# Reading a Nanobody Interface on a LysR-Type HTH Domain

## The site and the starting binder

How does a small binder hold a surface that is greasy in one place and polar in the next? The target here is an HTH lysR-type domain-containing protein from Gammaproteobacteria. Domains of this family are best known for binding DNA. The site combines helices and loops: I15, L57, L59, L71 and L74 offer hydrophobic surface, while K16, Q17, Y67, Q68, Q75 and Q78 bring charge or hydrogen-bonding groups. A binder must bury the first set without leaving the second unsatisfied.

Target sequence: MIDELRSMAIFAETIKQGSFRAAAKELKLSPSVVSYQVTQLEKSVGTALIYRSTRKLSLTSEGGVLYQYALNMLQAAQQGLNQVALETKS

The binder is a nanobody, numbered sequentially along the chain shown.

Starting binder sequence: QVQLQESGGGLVQAGGSLRLSCAASGSTSSIAQMGWYRQAPGKEREFVAAITSGGITVYADSVKGRFTISRDNAKNTVYLQMNSLKPEDTAVYYCAVLLSSSGYNWYWGQGTQVTVSS

The predicted pose of the binder on its target:
């Protein structure tokens, strides 16, 4: 579970940006680390999430489903962090 | 901070087509994704389609092959072409915009009714 959460976040950024290189720049990682994490996520869920055989990335059906849940996960995490930061005084 | 203006809904016969539009204005410099969700009476809001800033499109299985999402980046406007409409597509359709500049902040339109009659 812990490893999948990080990989899902990296996967979501890759889809938002449209490339491993752009996601790597945003995340301050190397493109090979980003690609590796997406591959590890695919192995964990047991199916391909993206098509790599084209000149640009596209999603498989399973990838599209997981992307939407990854966005929900990230939204919840960010909202929780933001709410705590606004309420913290000490 | 982002305002969304939806248009294009209405009543249509089964097998017909509609084109929805959603224009975003305000603080739009970090739009990561634009898309559409829908909610039928008594059901949870469900994802329909989205297009990312990187140009990747995503479709729910129930609309794949019938709906097409596109975006005009210069106008910050997303379009949903809905073909081969079915009574099951009847819902309020909401434009949704994801900003990523300050986290994962979603902005929602007011909704536009789409009614598909048999």

Every structure and every effect on binding described here is computed from models; none has been tested in the laboratory.

In the starting model, the binder's CDR2 lies along the target's I15, K16 and the L57–L59 loop, CDR3 reaches L71, L74 and Q75, and Q33 in CDR1 meets Y67. This binder is the first reference.

## CDR2 beside L59 and G64

The first candidate carries two changes in CDR2: T to L at position 57 and V to N at position 58. In the reference, T57 only grazes the target's L59, while V58 rests against L59, G64 and Y67.

According to the structural model, the pair increases binding to the target, and the candidate becomes the reference. L57 still only grazes L59. N58 gives up Y67 but keeps L59 and G64, and its side chain hydrogen-bonds to the backbone of G64. That polar bond may explain the gain, though the two changes are not separated here.

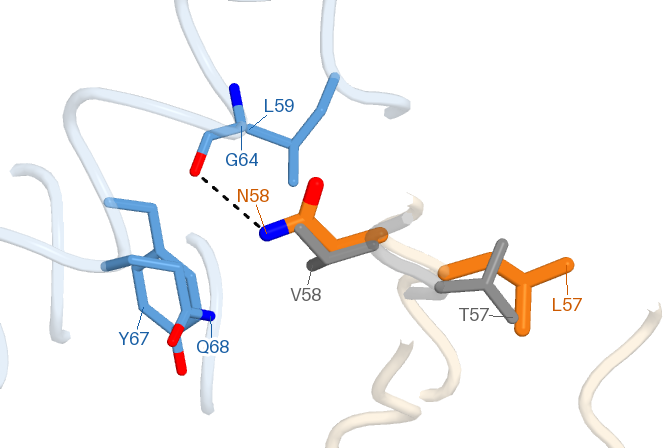
Close-up of T to L at position 57 and V to N at position 58, with the old side chains gray, the new ones orange and the target's L59, G64, Y67 and Q68 blue. Here and below, any dashes link polar atoms that lie close in one sampled model; a bond that most other predictions lack is treated as absent in the text.

## CDR1 and the CDR2 tip, around Y67 and K16

The next candidate combines Q to N at position 33, G to D at position 55 and I to G at position 56. Q33 hydrogen-bonds to the target's Y67 and lies against it, G55 offers a backbone hydrogen bond to K56, and I56 fills a greasy patch formed by I15, G18, L57 and L59.

Predicted outcome of the three changes: they strongly destabilize the complex with the target, and the reference stays. N33 keeps its bond to Y67, but D55 loses the one to K56 and G56 has no lasting contact. The whole pose shifts, and the binder's T52 loses its bonds to the backbone of I15 and K16. The likeliest single cost is the missing hydrophobic side chain at 56, although the trio cannot prove it.

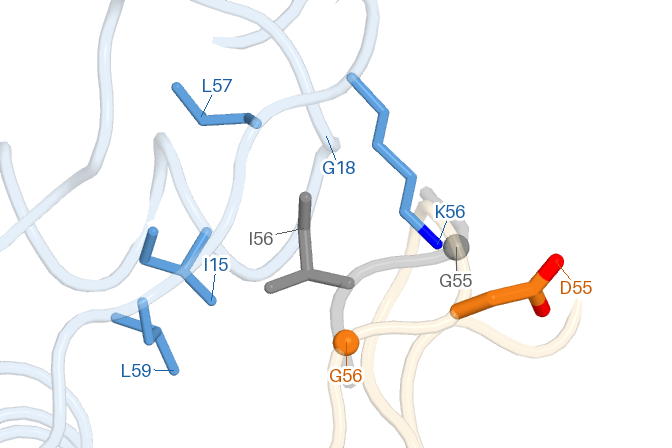
Close-up of G to D at position 55 and I to G at position 56, with the target's I15, G18, K56, L57 and L59.

A single change follows, G to M at position 54. This glycine sits at the CDR2 tip, where its backbone pairs with the backbone of the target's K16.

Once M54 is introduced, the predicted interaction between this binder and the target weakens greatly, so the reference is kept. The model offers no trustworthy placement for the variant, so its contacts cannot be read. A long side chain may simply be too bulky where glycine had none.

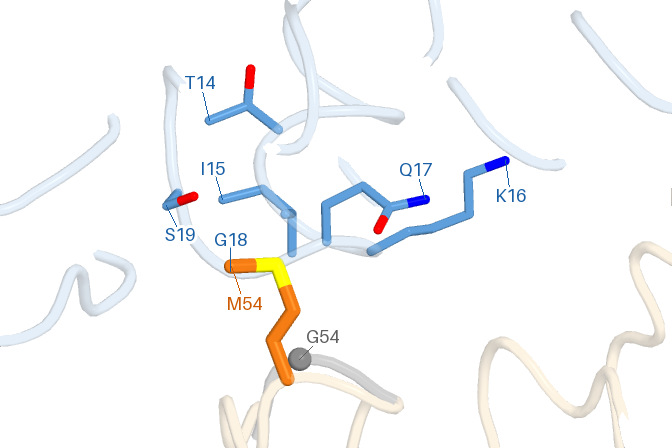
Close-up of G to M at position 54, laid onto the earlier design's pose, with the target's T14, I15, K16, Q17, G18 and S19.

Another candidate brings Q to E at position 33, T to I at position 52 and L to T at position 57, the last restoring the starting residue. Q33 bonds to and lies against Y67; T52 touches I15, K16 and Y67 and hydrogen-bonds to the backbone of I15 and K16; L57 grazes L59.

The combination is predicted to be favorable for binding and becomes the reference. E33 keeps the bond to Y67, and I52 covers the same three target residues without T52's hydrogen bonds. The binder's S53 now reaches Q17, while L98 and L99 in CDR3 engage K16. Some backbone bonds from G54 and G55 disappear. Greasier cover from I52 is a plausible contributor, but the changes arrive together.

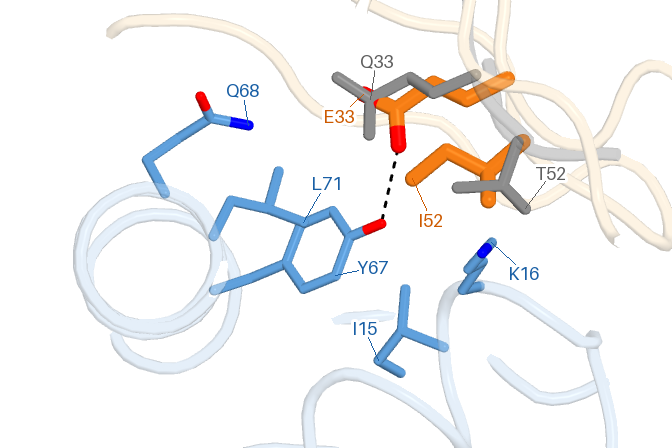
Close-up of Q to E at position 33 and T to I at position 52, with the target's I15, K16, Y67, Q68 and L71.

## The CDR2 tip and CDR3, on either side of K16

This candidate has G to R at position 54, G to R at position 103 and W to F at position 106. In the current reference G54 lightly meets K56, G103 gives a backbone hydrogen bond to K16, and W106 covers L71 and Q75.

Our calculations indicate that the trio is roughly neutral toward complex formation with the target, and the reference is unchanged. R54 gains contact with G18 and S19 and a backbone bond to K56. R103 loses the bond to K16 and merely skims Q78. F106 still covers L71 and Q75, as one aromatic ring might for another. Gains and losses may cancel.

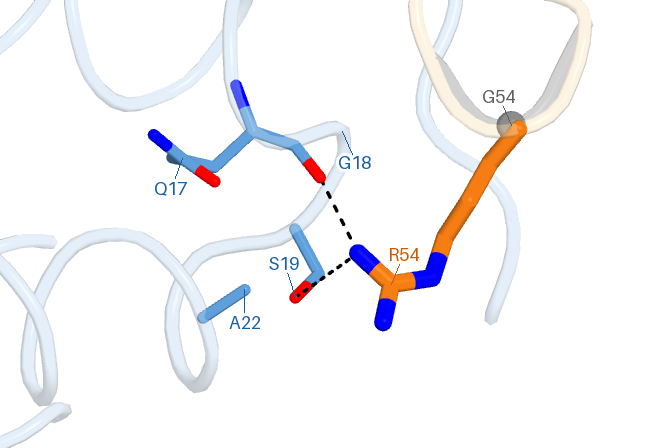
Close-up of G to R at position 54, with the target's Q17, G18, S19 and A22.

Now G to H at position 54 is paired with N to T at position 58. G54 has its light contact with K56; N58 sits against L59 and G64 and bonds to the backbone of G64.

In simulations of the complex with the target, this variant is predicted to bind far less favorably than the reference, which remains in place. H54 does find G18 and a backbone bond to K56, but T58 has only glancing contacts and no bond to G64. The binder's I56 also leaves I15, and K64 loses S61. The shorter T58 probably cannot replace what N58 supplies, though H54 may share the cost.

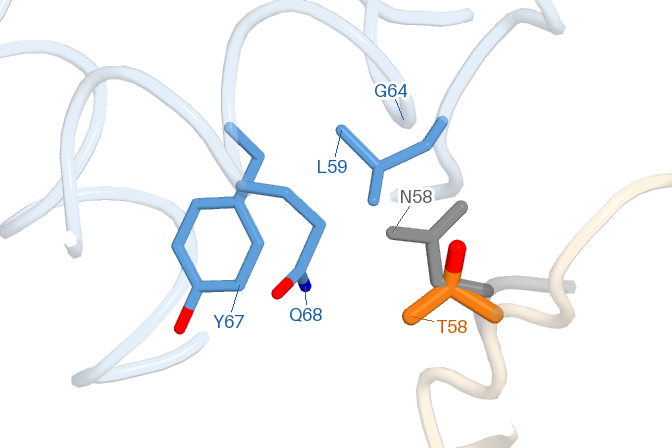
Close-up of N to T at position 58, with the target's L59, G64, Y67 and Q68.

The following candidate has S to I at position 53, I to V at position 56 and G to Q at position 103. S53 hydrogen-bonds to the backbone of K16 and touches Q17, I56 covers I15, L57 and L59, and G103 holds K16 through its backbone.

According to the structural model, these changes sharply decrease binding to the target; the reference stands. I53 still touches Q17 but cannot make S53's side-chain hydrogen bond. The smaller V56 no longer reaches I15. Q103 swaps its K16 bond for contact with Q78, while S101 picks up a bond to K16. Lost polarity at 53 and lost bulk at 56 are both reasonable suspects.

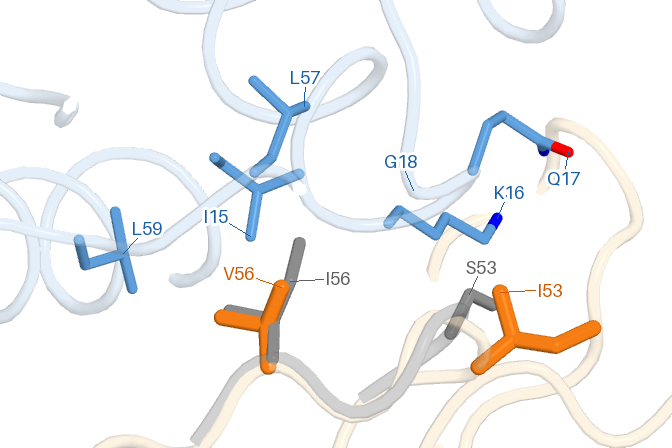
Close-up of S to I at position 53 and I to V at position 56, with the target's I15, K16, Q17, G18, L57 and L59.

Position 57 returns alone, as T to L. T57 only grazes the target's L59.

Predicted outcome of T to L at position 57: it stabilizes the complex with the target, and L57 enters the reference. L57 itself touches L59 no more than T57 did. The one added contact is the binder's N105 against Q78, so the contacts do not really explain the gain.

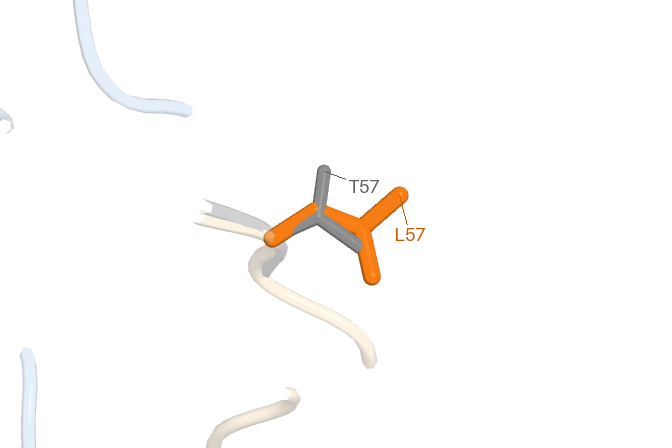
Close-up of T to L at position 57, where no target residue is close enough to be drawn.

Next come S to L at position 53 and W to D at position 106. S53 holds the backbone of K16 and touches Q17; W106 lies over L71 and Q75.

Once both are introduced, the predicted interaction between this binder and the target weakens severely, and the reference does not move. No reliable pose emerges, so no new contacts can be described. A charged D106 is a poor substitute for an aromatic ring beside L71, but L53 could contribute too.

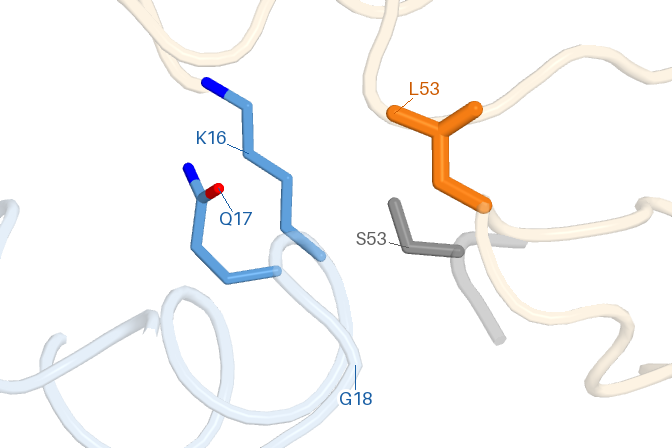
Close-up of S to L at position 53, laid onto the earlier design's pose, with the target's K16, Q17 and G18.

## Position 58 and its surroundings

Here G to A at position 55 accompanies N to Y at position 58. G55 makes a backbone hydrogen bond to K56, and N58 has its contacts with L59 and G64 and its bond to the G64 backbone.

The pair is predicted to be highly unfavorable for binding, and the reference is retained. A55 loses K56. Y58 bonds to the backbone of G64 and V65 and touches Q68, yet leaves L59. Around it, the binder's S53 shifts its bonding to I15 and G18, and I56 loses I15. The larger Y58 may disturb its neighbors, although A55 is not excluded as a cause.

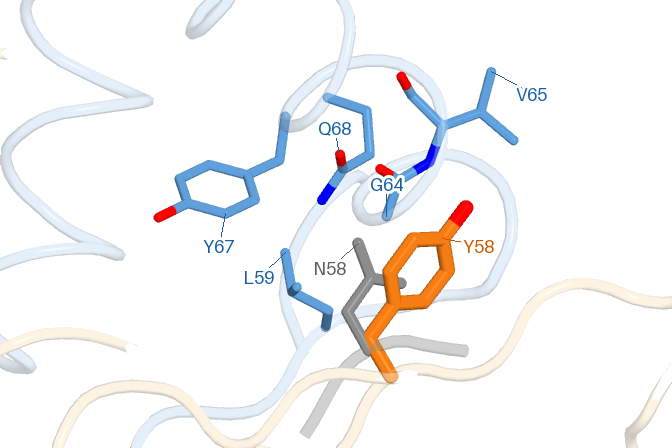
Close-up of N to Y at position 58, with the target's L59, G64, V65, Y67 and Q68.

A single change, N to D at position 58, tests the same contacts with L59 and G64.

Our calculations indicate that D58 strongly disfavors complex formation with the target, so N58 stays in the reference. The variant has no dependable pose. Since D and N are similar in size, the negative charge is the likely problem.

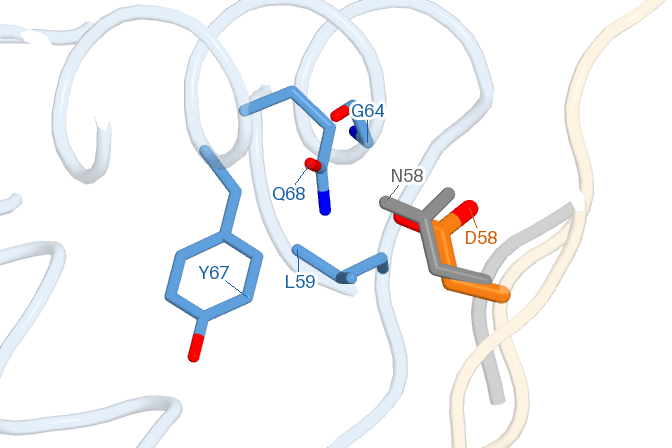
Close-up of N to D at position 58, laid onto the earlier design's pose, with the target's L59, G64, Y67 and Q68.

## CDR3 and the CDR2 tip

This candidate joins G to Q at position 55, S to H at position 102 and G to N at position 103. G55 and G103 make backbone bonds to K56 and K16 respectively; S102 has no lasting contact.

In simulations of the complex with the target, the variant is predicted to bind less favorably than the reference, which is kept. H102 gains E26, touching it and bonding through its backbone, and N103 preserves the K16 bond. Q55, however, loses its bond to K56, S53 leaves Q17, and Y104 loses a backbone bond to Q78. The new contact with E26 apparently does not repay these losses.

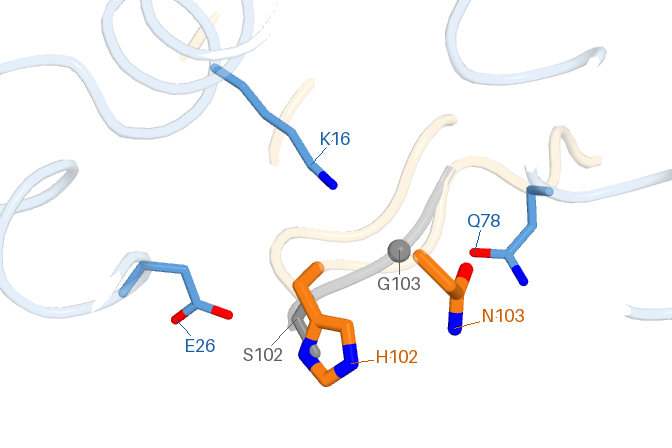
Close-up of S to H at position 102 and G to N at position 103, with the target's K16, E26 and Q78.

Three more changes come together: I to L at position 52, S to R at position 53 and G to N at position 103. I52 covers I15, K16 and Y67, S53 bonds to the K16 backbone and touches Q17, and G103 bonds to K16.

According to the structural model, the trio greatly decreases binding to the target, leaving the reference as it was. L52 loses K16, and R53 only skims K16, Q17 and G18, without S53's bond. N103 again keeps its backbone bond. Placing positive R53 near positive K16 is a likely handicap.

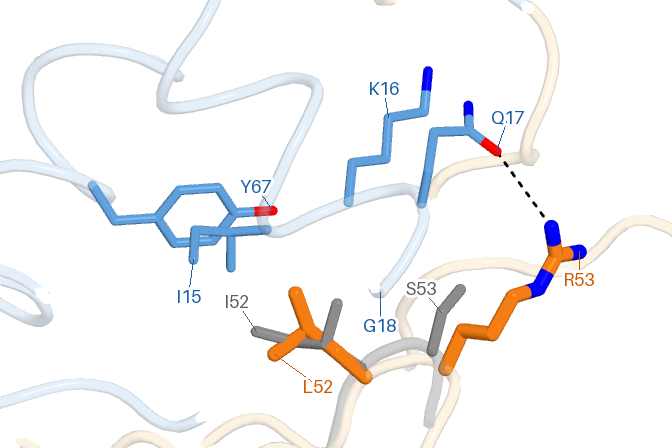
Close-up of I to L at position 52 and S to R at position 53, with the target's I15, K16, Q17, G18 and Y67.

In CDR3, Y to L at position 104 is tried alone. Y104 hydrogen-bonds to E13, covers K16, L71 and L74, and gives a backbone bond to Q78.

Predicted outcome of Y to L at position 104: it leaves the complex with the target about unchanged, and Y104 remains in the reference. L104 keeps L74 and the Q78 bond and adds Q75, which W106 now also bonds. E13 is lost, as are contacts from L99 and N105. Retained hydrophobic cover may offset the missing polar contacts.

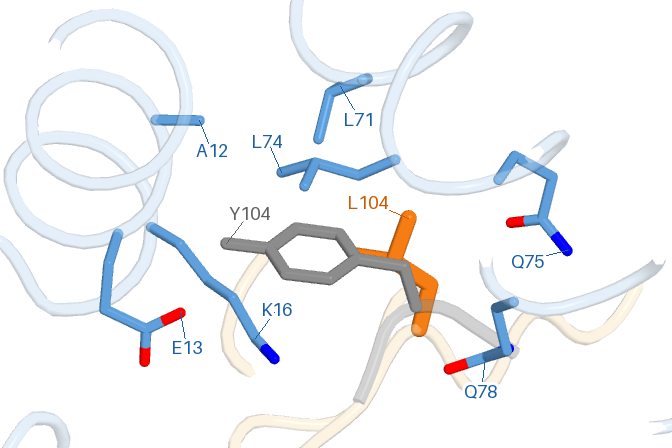
Close-up of Y to L at position 104, with the target's A12, E13, K16, L71, L74, Q75 and Q78.

Back at the CDR2 tip, G to T at position 54 is also tried alone. G54 makes only slight contact with K56.

Once T54 is introduced, the predicted interaction between this binder and the target weakens, and G54 is kept. T54 does touch G18, but the neighboring S53 loses both its bond to K16 and its contact with Q17. The added side chain probably disturbs S53.

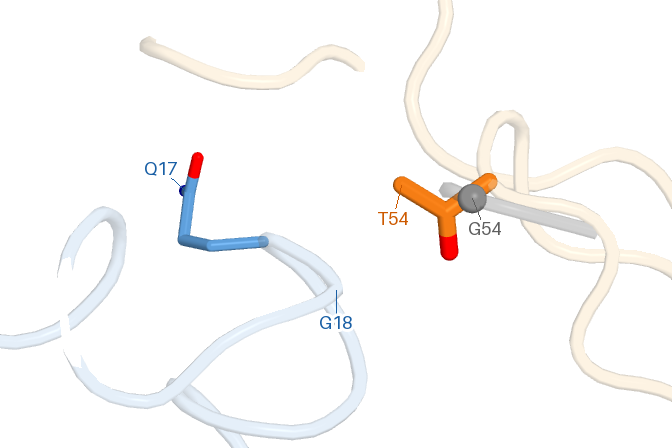
Close-up of G to T at position 54, with the target's Q17 and G18.

The candidate after that has E to N at position 33, S to R at position 53 and N to V at position 58. E33 bonds to Y67, S53 to the K16 backbone, and N58 to the G64 backbone.

The combination is predicted to be very unfavorable for binding, and the reference holds. N33 keeps Y67, but R53 and V58 lose their hydrogen bonds, and V58 leaves L59. Elsewhere Y37 loses Q68 and I56 loses I15. Replacing two polar anchors at once is the simplest explanation.

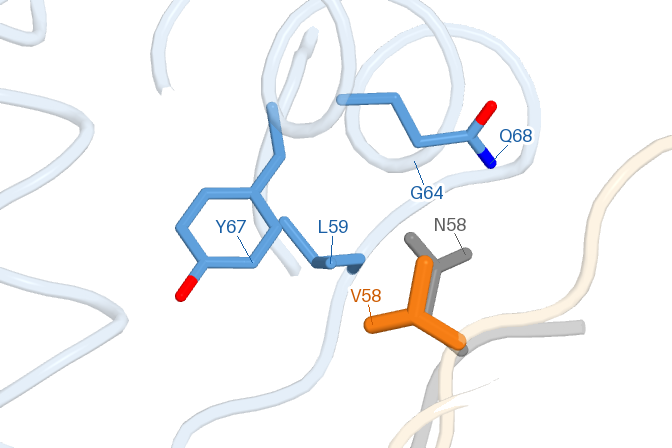
Close-up of N to V at position 58, with the target's L59, G64, Y67 and Q68.

## The best design

The best design is therefore the reference carrying E33, I52, L57 and N58, predicted to bind far better than the starting binder.

Best design sequence: QVQLQESGGGLVQAGGSLRLSCAASGSTSSIAEMGWYRQAPGKEREFVAAIISGGILNYADSVKGRFTISRDNAKNTVYLQMNSLKPEDTAVYYCAVLLSSSGYNWYWGQGTQVTVSS

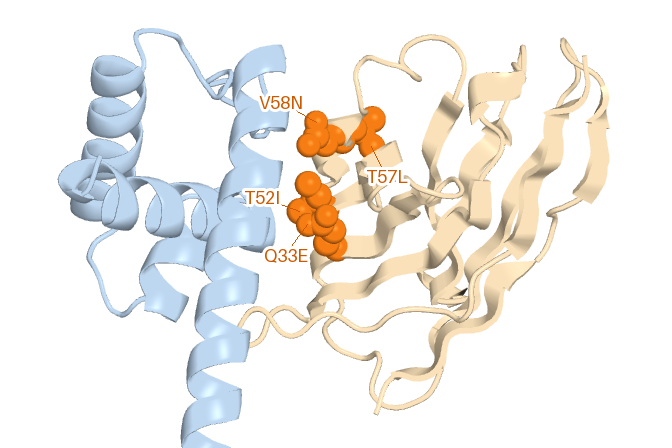
The whole final complex, with the target pale blue, the binder pale orange and the side chains that differ from the start shown as orange spheres.

## What this target wants from a binder

The predictions favor a CDR2 that is greasy where it meets I15 and the L57–L59 loop, and small and polar where it meets backbone. I52 and I56 supply the greasy part; smaller residues at 56 appear only in losing combinations. L57 is favored on its own, for reasons the contacts leave open.

S53 suits the K16 backbone: I, L and R all fare badly there, though always alongside other changes. Position 54 favors glycine, since M and T each lose alone, while R is tolerated in one combination. G55 is best left alone too, with the caution that its replacements were never tested singly. At 58, N matches the G64 backbone; D fails alone, and T, Y and V fail in company.

In CDR1, position 33 needs a polar partner for Y67, and E serves in the best design. In CDR3, an aromatic residue at 106 covers L71 and Q75, position 104 accepts Y or L, and the backbone around 99 and 103 helps hold K16. Above all, avoid bulk at the CDR2 tip, negative charge at 58, and trading S53's hydrogen bond for a larger side chain.